# Fitting an antibody to an acidic face of CopZ

How does an antibody grip a surface crowded with negative charge but interrupted by an arginine? Charged groups give up favorable contact with water when buried, so they generally need well-placed partners. This problem arises on the helices and loops of CopZ, a copper chaperone from Carnobacteriaceae.

Target sequence: MRKEITIEGMKCEGCSNAVKQRFLGVEGVNDVVVNLEAKSALIEGNSAIDENELRESLSDTNYSVVGIKEMDA

Starting antibody variable domains: VH: QVQLVQSGAEVKKPGSSVKVSCKASGGSLSGSRVSWVRQAPGQGLEWMGGIHLIDGMINYAQKFQGRVTITADESSAYMELSSLRSEDTAVYYCATGPRGRAGKYFGYWGQGTLVTVSS VL: DIQMTQSPSTLSASVGDRVTITCRASQNVKYFLAWYQQKPGKAPNLLIYKSDEKGTGVPSRFSGSGSGTEFTLTISSLQPDDLATYYCQQYSRTTTFGQGTKVEVK

Predicted starting complex, target first:
Amino acid sequence: MRKEITIEGMKCEGCSNAVKQRFLGVEGVNDVVVNLEAKSALIEGNSAIDENELRESLSDTNYSVVGIKEMDA
Amino acid sequence: QVQLVQSGAEVKKPGSSVKVSCKASGGSLSGSRVSWVRQAPGQGLEWMGGIHLIDGMINYAQKFQGRVTITADESSAYMELSSLRSEDTAVYYCATGPRGRAGKYFGYWGQGTLVTVSS
Amino acid sequence: DIQMTQSPSTLSASVGDRVTITCRASQNVKYFLAWYQQKPGKAPNLLIYKSDEKGTGVPSRFSGSGSGTEFTLTISSLQPDDLATYYCQQYSRTTTFGQGTKVEVK
Repeated sequence: MRKEITIEGMKCEGCSNAVKQRFLGVEGVNDVVVNLEAKSALIEGNSAIDENELRESLSDTNYSVVGIKEMDA
Repeated sequence: QVQLVQSGAEVKKPGSSVKVSCKASGGSLSGSRVSWVRQAPGQGLEWMGGIHLIDGMINYAQKFQGRVTITADESSAYMELSSLRSEDTAVYYCATGPRGRAGKYFGYWGQGTLVTVSS
Repeated sequence: DIQMTQSPSTLSASVGDRVTITCRASQNVKYFLAWYQQKPGKAPNLLIYKSDEKGTGVPSRFSGSGSGTEFTLTISSLQPDDLATYYCQQYSRTTTFGQGTKVEVK
């Protein structure tokens, strides 16, 4: 299971680390690679990842999920 | 298992401030979201605000914005409420969810701290 | 802000009864809803999260359902130990509790 997440509000390396750590707190997420310039994160896991939980992990921040793309196996 | 131990009961005069502490025992607050919830006598639960210890992001309920300050260090969280009124008489709880998890629900609660505001 | 309204405010039921408590959100909160039990003089305990998932050690007679704006906590067979006040809590972006439902045992 792989998803590419587009994120608004990430402007520095501190922001990208916060997003990474919050996404790692979502059930099923095993790995997160954040690309600050692309304003995106690639997430991977062994089980289904709940997109609503991804959005909620950032809901109390100035960052927001603006797109979620499924990656083909 | 994390246990949350709060500071003791306090009696305060109107216009003063109170600072309640919440300490993790048998674990750490690191990576946790810590919230403060109060309950006036005979009344319901009221969320005041919280801090996410991953990144220090703090959110306050609109009702308490400007009167409440939430802080934390690696082992403890603190809530300070200023300009106290008799209506602030309540039991104050700290509460937290699973470490590093996204949900803002509360699996662990402190024992509560009674704050009495009277002249 | 998102308001949470519970009904009924108080109910009285007999041991063995099926008890249903409802919670209505003023806005769509998806499934980000929790239920708590609070006994007199004690801190609340988590019963349900994500609308229908049981917390650790929660008896099987407790169940939750619903999504969006309408949610239900059900106790399939009321026990004397279930005398308490029950609260719903939405956690979609912000946090708001319902006003509580006091359950009394006849």

All structures and binding outcomes here are computed, not measured. Residues are numbered sequentially along each chain, rather than by an antibody convention. Each variant is compared with the parent sequence, the best design up to that point.

## Heavy-chain K104I

Lys104, in CDR-H3, forms a salt bridge with target Glu56 and a hydrogen bond with target Ser59. Which direction does predicted binding move with K104I?

Downward. The variant has no reliable modelled pose, probably because isoleucine can supply neither polar interaction.

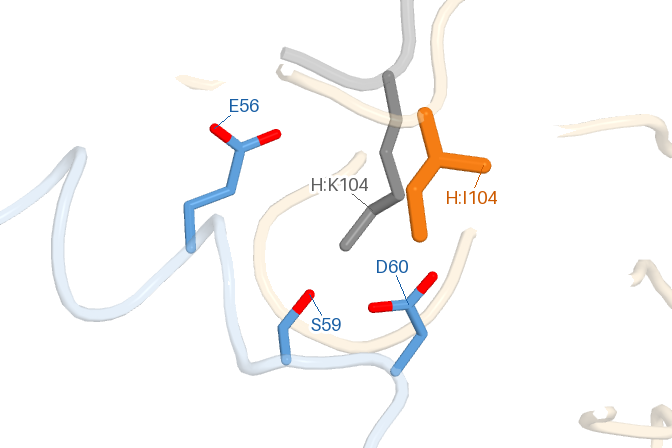
Heavy-chain K104I beside target Glu56, Ser59 and Asp60, with the old side chain gray, the new one orange and target residues blue. The close-ups each come from a single predicted structure, whose polar contacts are dashed; the text counts only contacts that most of the models share.

## Light-chain Y91S

Tyr91, in CDR-L3, only grazes target Glu56. Does Y91S enhance predicted affinity?

No, it is comparable, and the parent sequence stays. Serine also grazes Glu56, while heavy-chain Ala102 loses its backbone hydrogen bond to target Gly25. The ring seems to contribute little here.

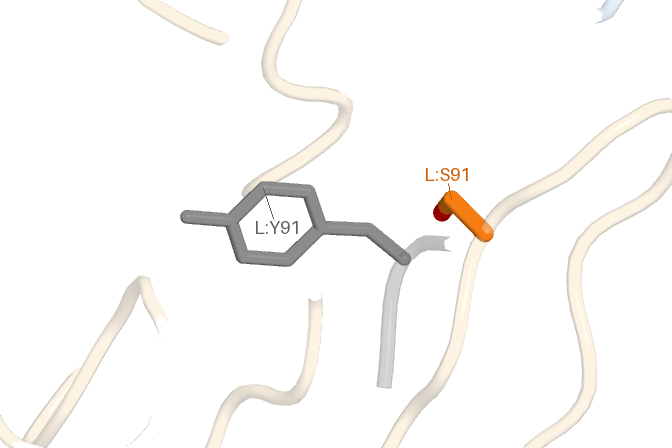
Light-chain Y91S, with no target residue close enough to draw.

## Heavy-chain D55E

Asp55, in CDR-H2, rests against target Ala18 and forms a salt bridge with target Arg22. Would D55E be expected to outcompete the parent sequence?

No, it would plausibly lose by a wide margin. No dependable pose emerges. The charge is unchanged, so the extra methylene may misplace the carboxylate.

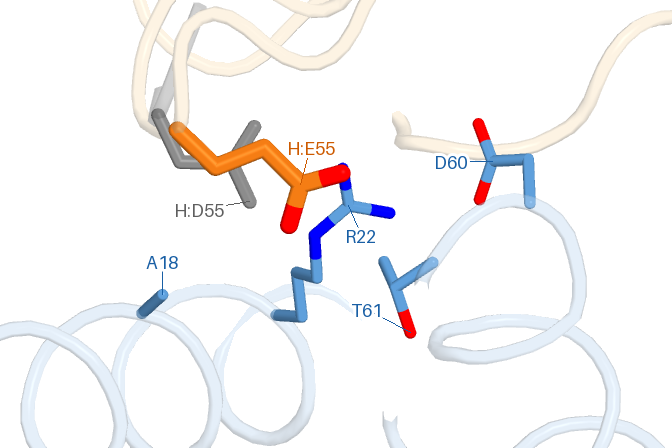
Heavy-chain D55E laid onto the parent pose, near target Ala18 and Arg22.

## Heavy-chain H52F

His52, in CDR-H2, lies against target Arg22. Is H52F predicted to bind worse?

No, better, and it becomes the parent sequence. Phenylalanine keeps the contact. Light-chain Lys50 gains a salt bridge to target Glu27, and light-chain Ser92 a backbone hydrogen bond to target Ser59. A benzene ring may suit arginine's flat, positive end better than histidine does.

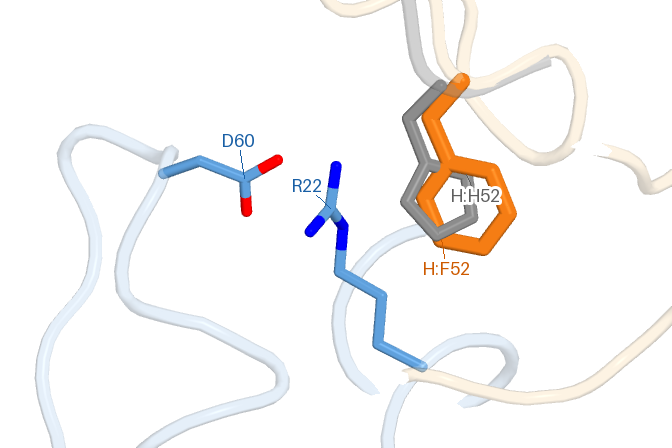
Heavy-chain H52F with target Arg22 and Asp60.

## Heavy-chain F52W+N59S

In CDR-H2, Phe52 meets target Arg22, and Asn59 hydrogen-bonds to the backbone of target Asp60. Which way does modelled binding go with F52W+N59S?

Sharply downward, and the pose becomes uncertain. Tryptophan could be too bulky or serine too short, but the mutations cannot be judged separately.

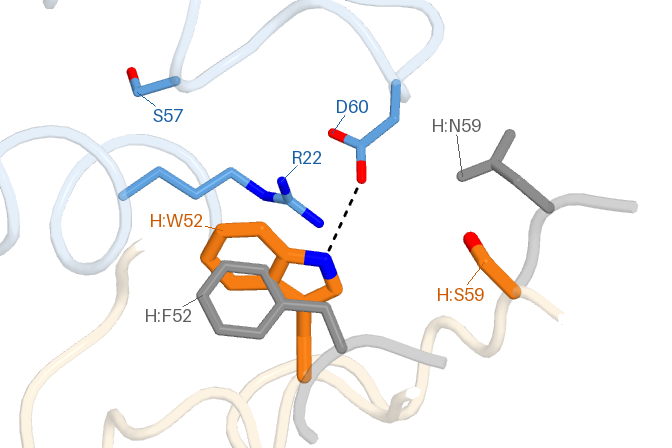
Heavy-chain F52W+N59S with target Arg22, Ser57 and Asp60.

## Heavy-chain R101K + light-chain Y31F

Arg101, in CDR-H3, now just brushes target Gly25, Val26 and Glu27. Tyr31, in CDR-L1, hydrogen-bonds to target Asp50 and touches target Asn52. Do R101K+Y31F together enhance computed affinity?

No, it is diminished. Lys101 skims only Gly25. Phe31 lies against target Asp50, Asn52 and Glu53 but has no hydroxyl to donate a hydrogen bond. That loss is a possible cause, though neither mutation is isolated.

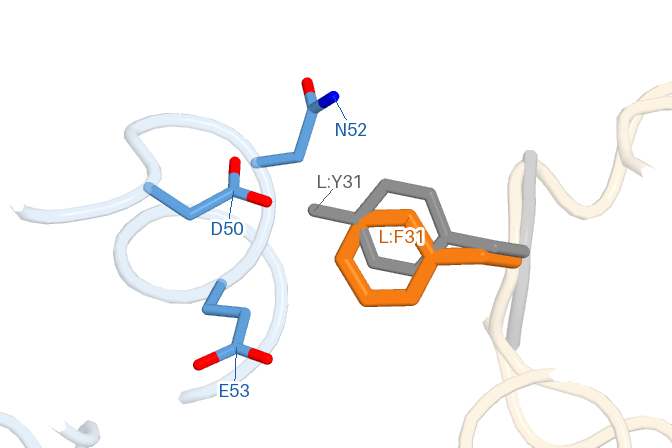
Light-chain Y31F with target Asp50, Asn52 and Glu53.

## Heavy-chain F52V

Would replacing Phe52, the CDR-H2 ring against target Arg22, with valine be expected to beat the parent sequence?

No, it would plausibly lose. Valine still touches Arg22, and heavy-chain Arg101 gains a salt bridge to target Glu27, but light-chain Ser92 loses its bond to target Ser59. A small branched side chain probably covers arginine less well than a ring.

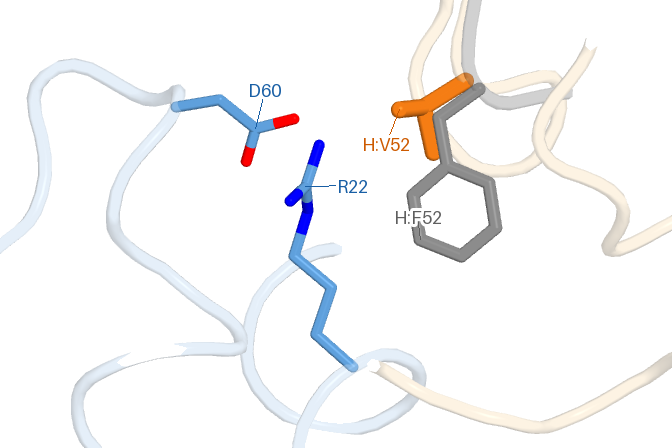
Heavy-chain F52V with target Arg22 and Asp60.

## Heavy-chain R101G + light-chain K30N

Arg101 sits at the interface's edge in CDR-H3, near target Gly25 to Glu27, while Lys30 in CDR-L1 leans on target Asn52. Is R101G+K30N predicted to bind worse?

No, better, and both mutations carry forward. Gly101 makes a backbone-to-backbone hydrogen bond with target Arg22, while Asn30 has no persistent contact. Heavy-chain Ala102 shifts from target Ser57 to Glu53 and Glu56, and light-chain Tyr31 and Ser92 lose their respective contacts with target Asn52 and Ser59. This variant alone cannot show which mutation helps.

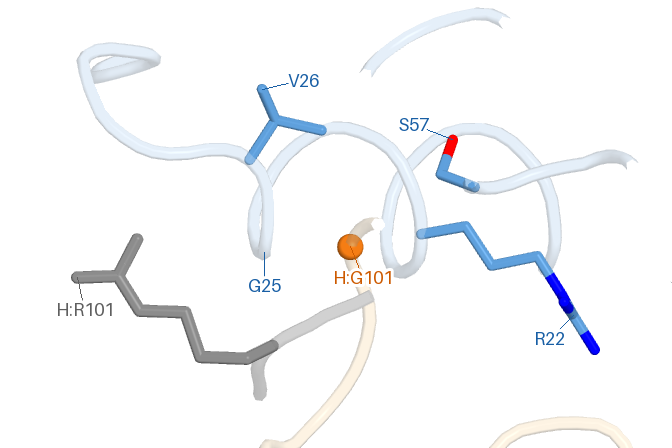
Heavy-chain R101G with target Arg22, Gly25, Val26 and Ser57, the old binder laid onto the new pose.

## Heavy-chain R33N

Arg33, in CDR-H1, forms a salt bridge with target Asp60 but sits near the like charge of target Arg22. Where does R33N take predicted binding?

Far downward. Asparagine hardly reaches Asp60, and heavy-chain Gly101 and Ala102 lose their new contacts. The salt bridge apparently outweighs any repulsion.

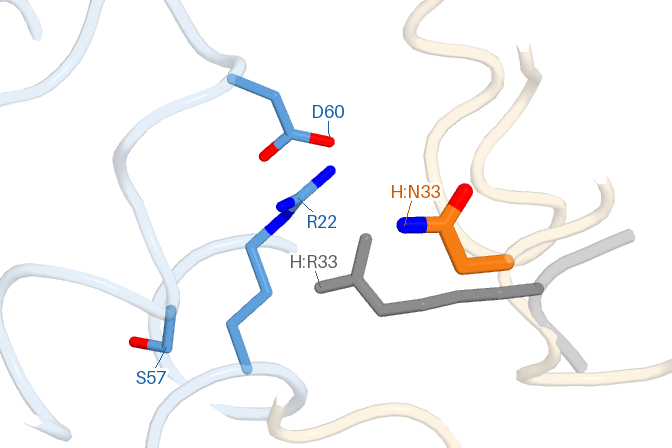
Heavy-chain R33N with target Arg22, Ser57 and Asp60.

## Heavy-chain M57T + light-chain S92T

Met57, in CDR-H2, rests on target Thr61, and Ser92, in CDR-L3, is marginally in touch with target Glu56. Does M57T+S92T show enhanced modelled affinity?

No, diminished. Thr57 hydrogen-bonds to target Arg22, Thr92 presses against Glu56, and light-chain Arg93 bonds to the backbone of target Ser59. These gains may not repay the loss of methionine's nonpolar contact, though either mutation could be responsible.

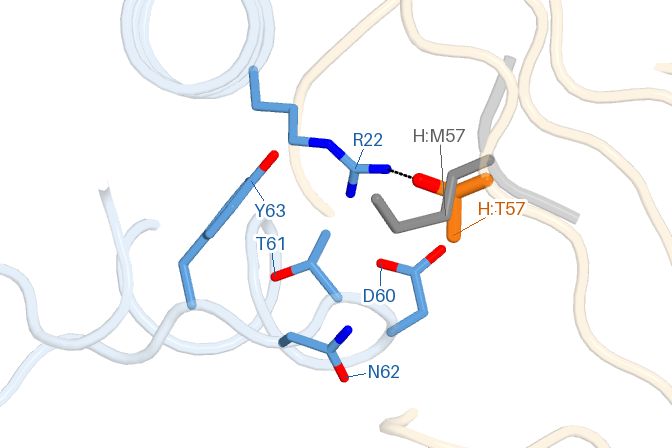
Heavy-chain M57T with target Arg22, Asp60, Thr61 and Tyr63.

## Heavy-chain R33S

Would serine in place of Arg33, the CDR-H1 partner of target Asp60, be expected to outcompete the parent sequence?

No, it would plausibly lose heavily. Serine makes no lasting contact, and heavy-chain Gly101 and Ala102 again lose contacts. Like asparagine, it presumably lacks the reach and charge to hold Asp60.

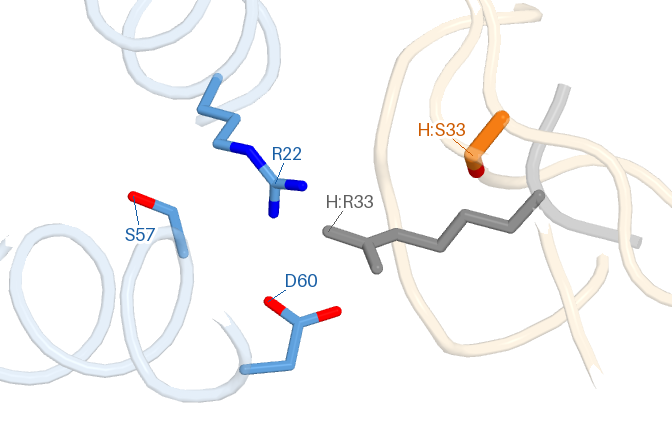
Heavy-chain R33S with target Arg22, Ser57 and Asp60.

## Heavy-chain D55G

D55G removes the CDR-H2 side chain that meets target Ala18 and pairs with target Arg22. Is predicted binding going to be worse?

Yes, much worse, with no trustworthy pose. Together with D55E, this suggests that both aspartate's charge and its length matter.

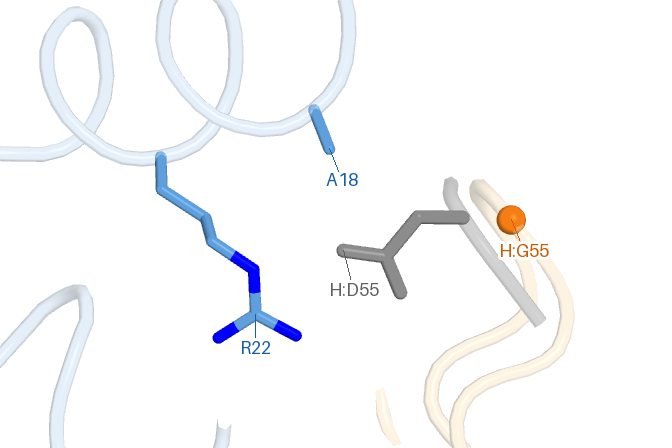
Heavy-chain D55G laid onto the parent pose, near target Ala18 and Arg22.

## Heavy-chain G101R

Gly101, in CDR-H3, bonds backbone to backbone with target Arg22. Which direction does computed binding move when G101R restores the arginine?

Upward, giving a new parent sequence. Arg101 merely grazes target Gly25 and Glu27, but heavy-chain Ala102 trades target Glu53 and Glu56 for its backbone bond to Gly25. Light-chain Tyr91 settles against Glu56, and light-chain Ser92 regains target Ser59. Arginine may help indirectly, through loop shape or overall charge.

This design differs from the H52F variant only by light-chain K30N, so that mutation appears to account for the earlier paired gain.

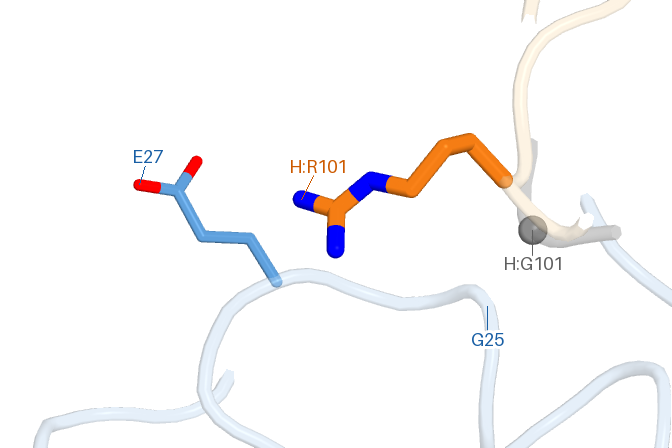
Heavy-chain G101R with target Gly25 and Glu27, the old binder laid onto the new pose.

## Light-chain Y31W+R93D

Tyr31, in CDR-L1, hydrogen-bonds to target Asp50 and touches target Asn52. Arg93, in CDR-L3, bonds through its backbone to target Ser59. Does Y31W+R93D raise predicted affinity?

No, it lowers it. Trp31 scarcely meets Asp50 or Asn52, while Asp93 keeps the backbone bond. The missing hydroxyl, the added negative charge near an acidic surface, or both could be the cause.

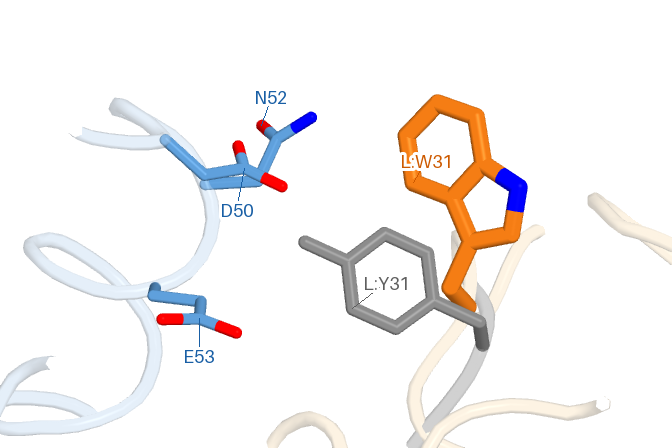
Light-chain Y31W with target Asp50, Asn52 and Glu53.

## Heavy-chain G100F

Gly100, in CDR-H3, has only slight contact with target Gly25. Would G100F be expected to outcompete the parent sequence?

Yes, plausibly it would, and it is kept. Phenylalanine also makes little contact, although light-chain Asn30 gains a hydrogen bond to target Asn52. Direct contacts do not explain the gain; replacing a flexible glycine might steady the loop.

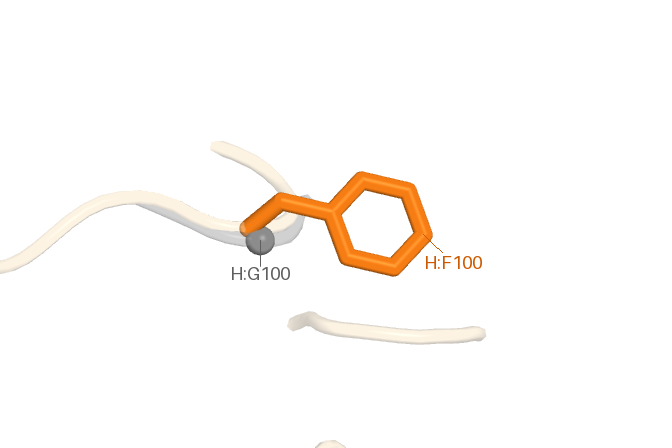
Heavy-chain G100F, with no target residue close enough to draw.

## Heavy-chain G103K

Gly103, in CDR-H3, hydrogen-bonds through its backbone to target Glu56. Is G103K predicted to bind worse?

Yes, far worse. Lysine forms a salt bridge with target Glu53, but heavy-chain Lys104 loses its backbone bond to Glu56, heavy-chain Ala102 leaves target Val26, and light-chain Asn30 loses its bond to target Asn52. A side chain here probably distorts a closely fitted loop.

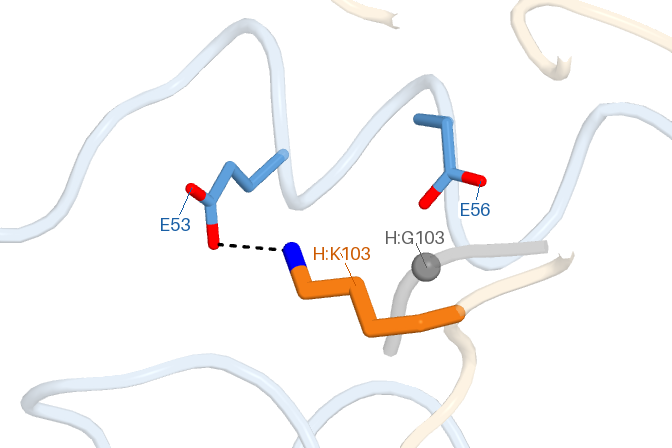
Heavy-chain G103K with target Glu53 and Glu56.

## What does this target want from a binder?

The best design carries heavy-chain H52F+G100F and light-chain K30N. It is predicted to bind far better than the start, with a confidently modelled interface.

Final sequence: VH: QVQLVQSGAEVKKPGSSVKVSCKASGGSLSGSRVSWVRQAPGQGLEWMGGIFLIDGMINYAQKFQGRVTITADESSAYMELSSLRSEDTAVYYCATGPRFRAGKYFGYWGQGTLVTVSS VL: DIQMTQSPSTLSASVGDRVTITCRASQNVNYFLAWYQQKPGKAPNLLIYKSDEKGTGVPSRFSGSGSGTEFTLTISSLQPDDLATYYCQQYSRTTTFGQGTKVEVK

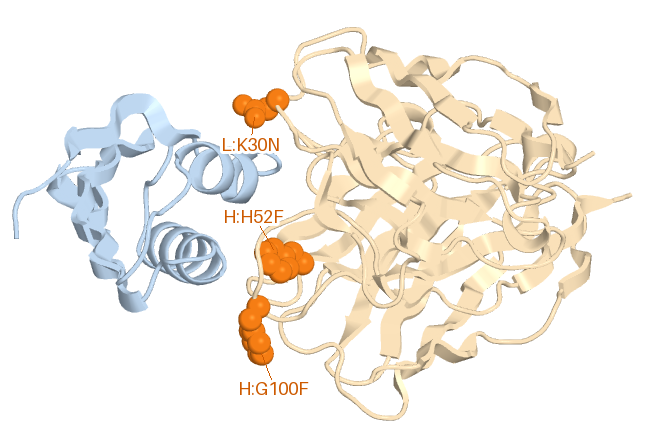
The final complex, with the target pale blue, the binder pale orange and side chains that differ from the start as orange spheres.

The predictions favor precisely placed heavy-chain charges: Arg33 for target Asp60, Lys104 for target Glu56, and the short Asp55 for target Arg22, with Phe52 against that same arginine. In CDR-H3 they favor Phe100, Arg101 and a bare Gly103, which leave the backbone able to bond with target Gly25 and Glu56.

On the light chain, they favor Asn30 beside target Asn52, while Phe32 and Lys50 meet target Glu53. Light-chain Tyr31 and heavy-chain Met57 and Asn59 look worth keeping, though each is changed only alongside another mutation.

They argue against removing the key heavy-chain charges, lengthening Asp55 or shrinking Phe52. Even on this acidic face, an extra salt bridge is predicted to be a poor trade when it disturbs the backbone's fit.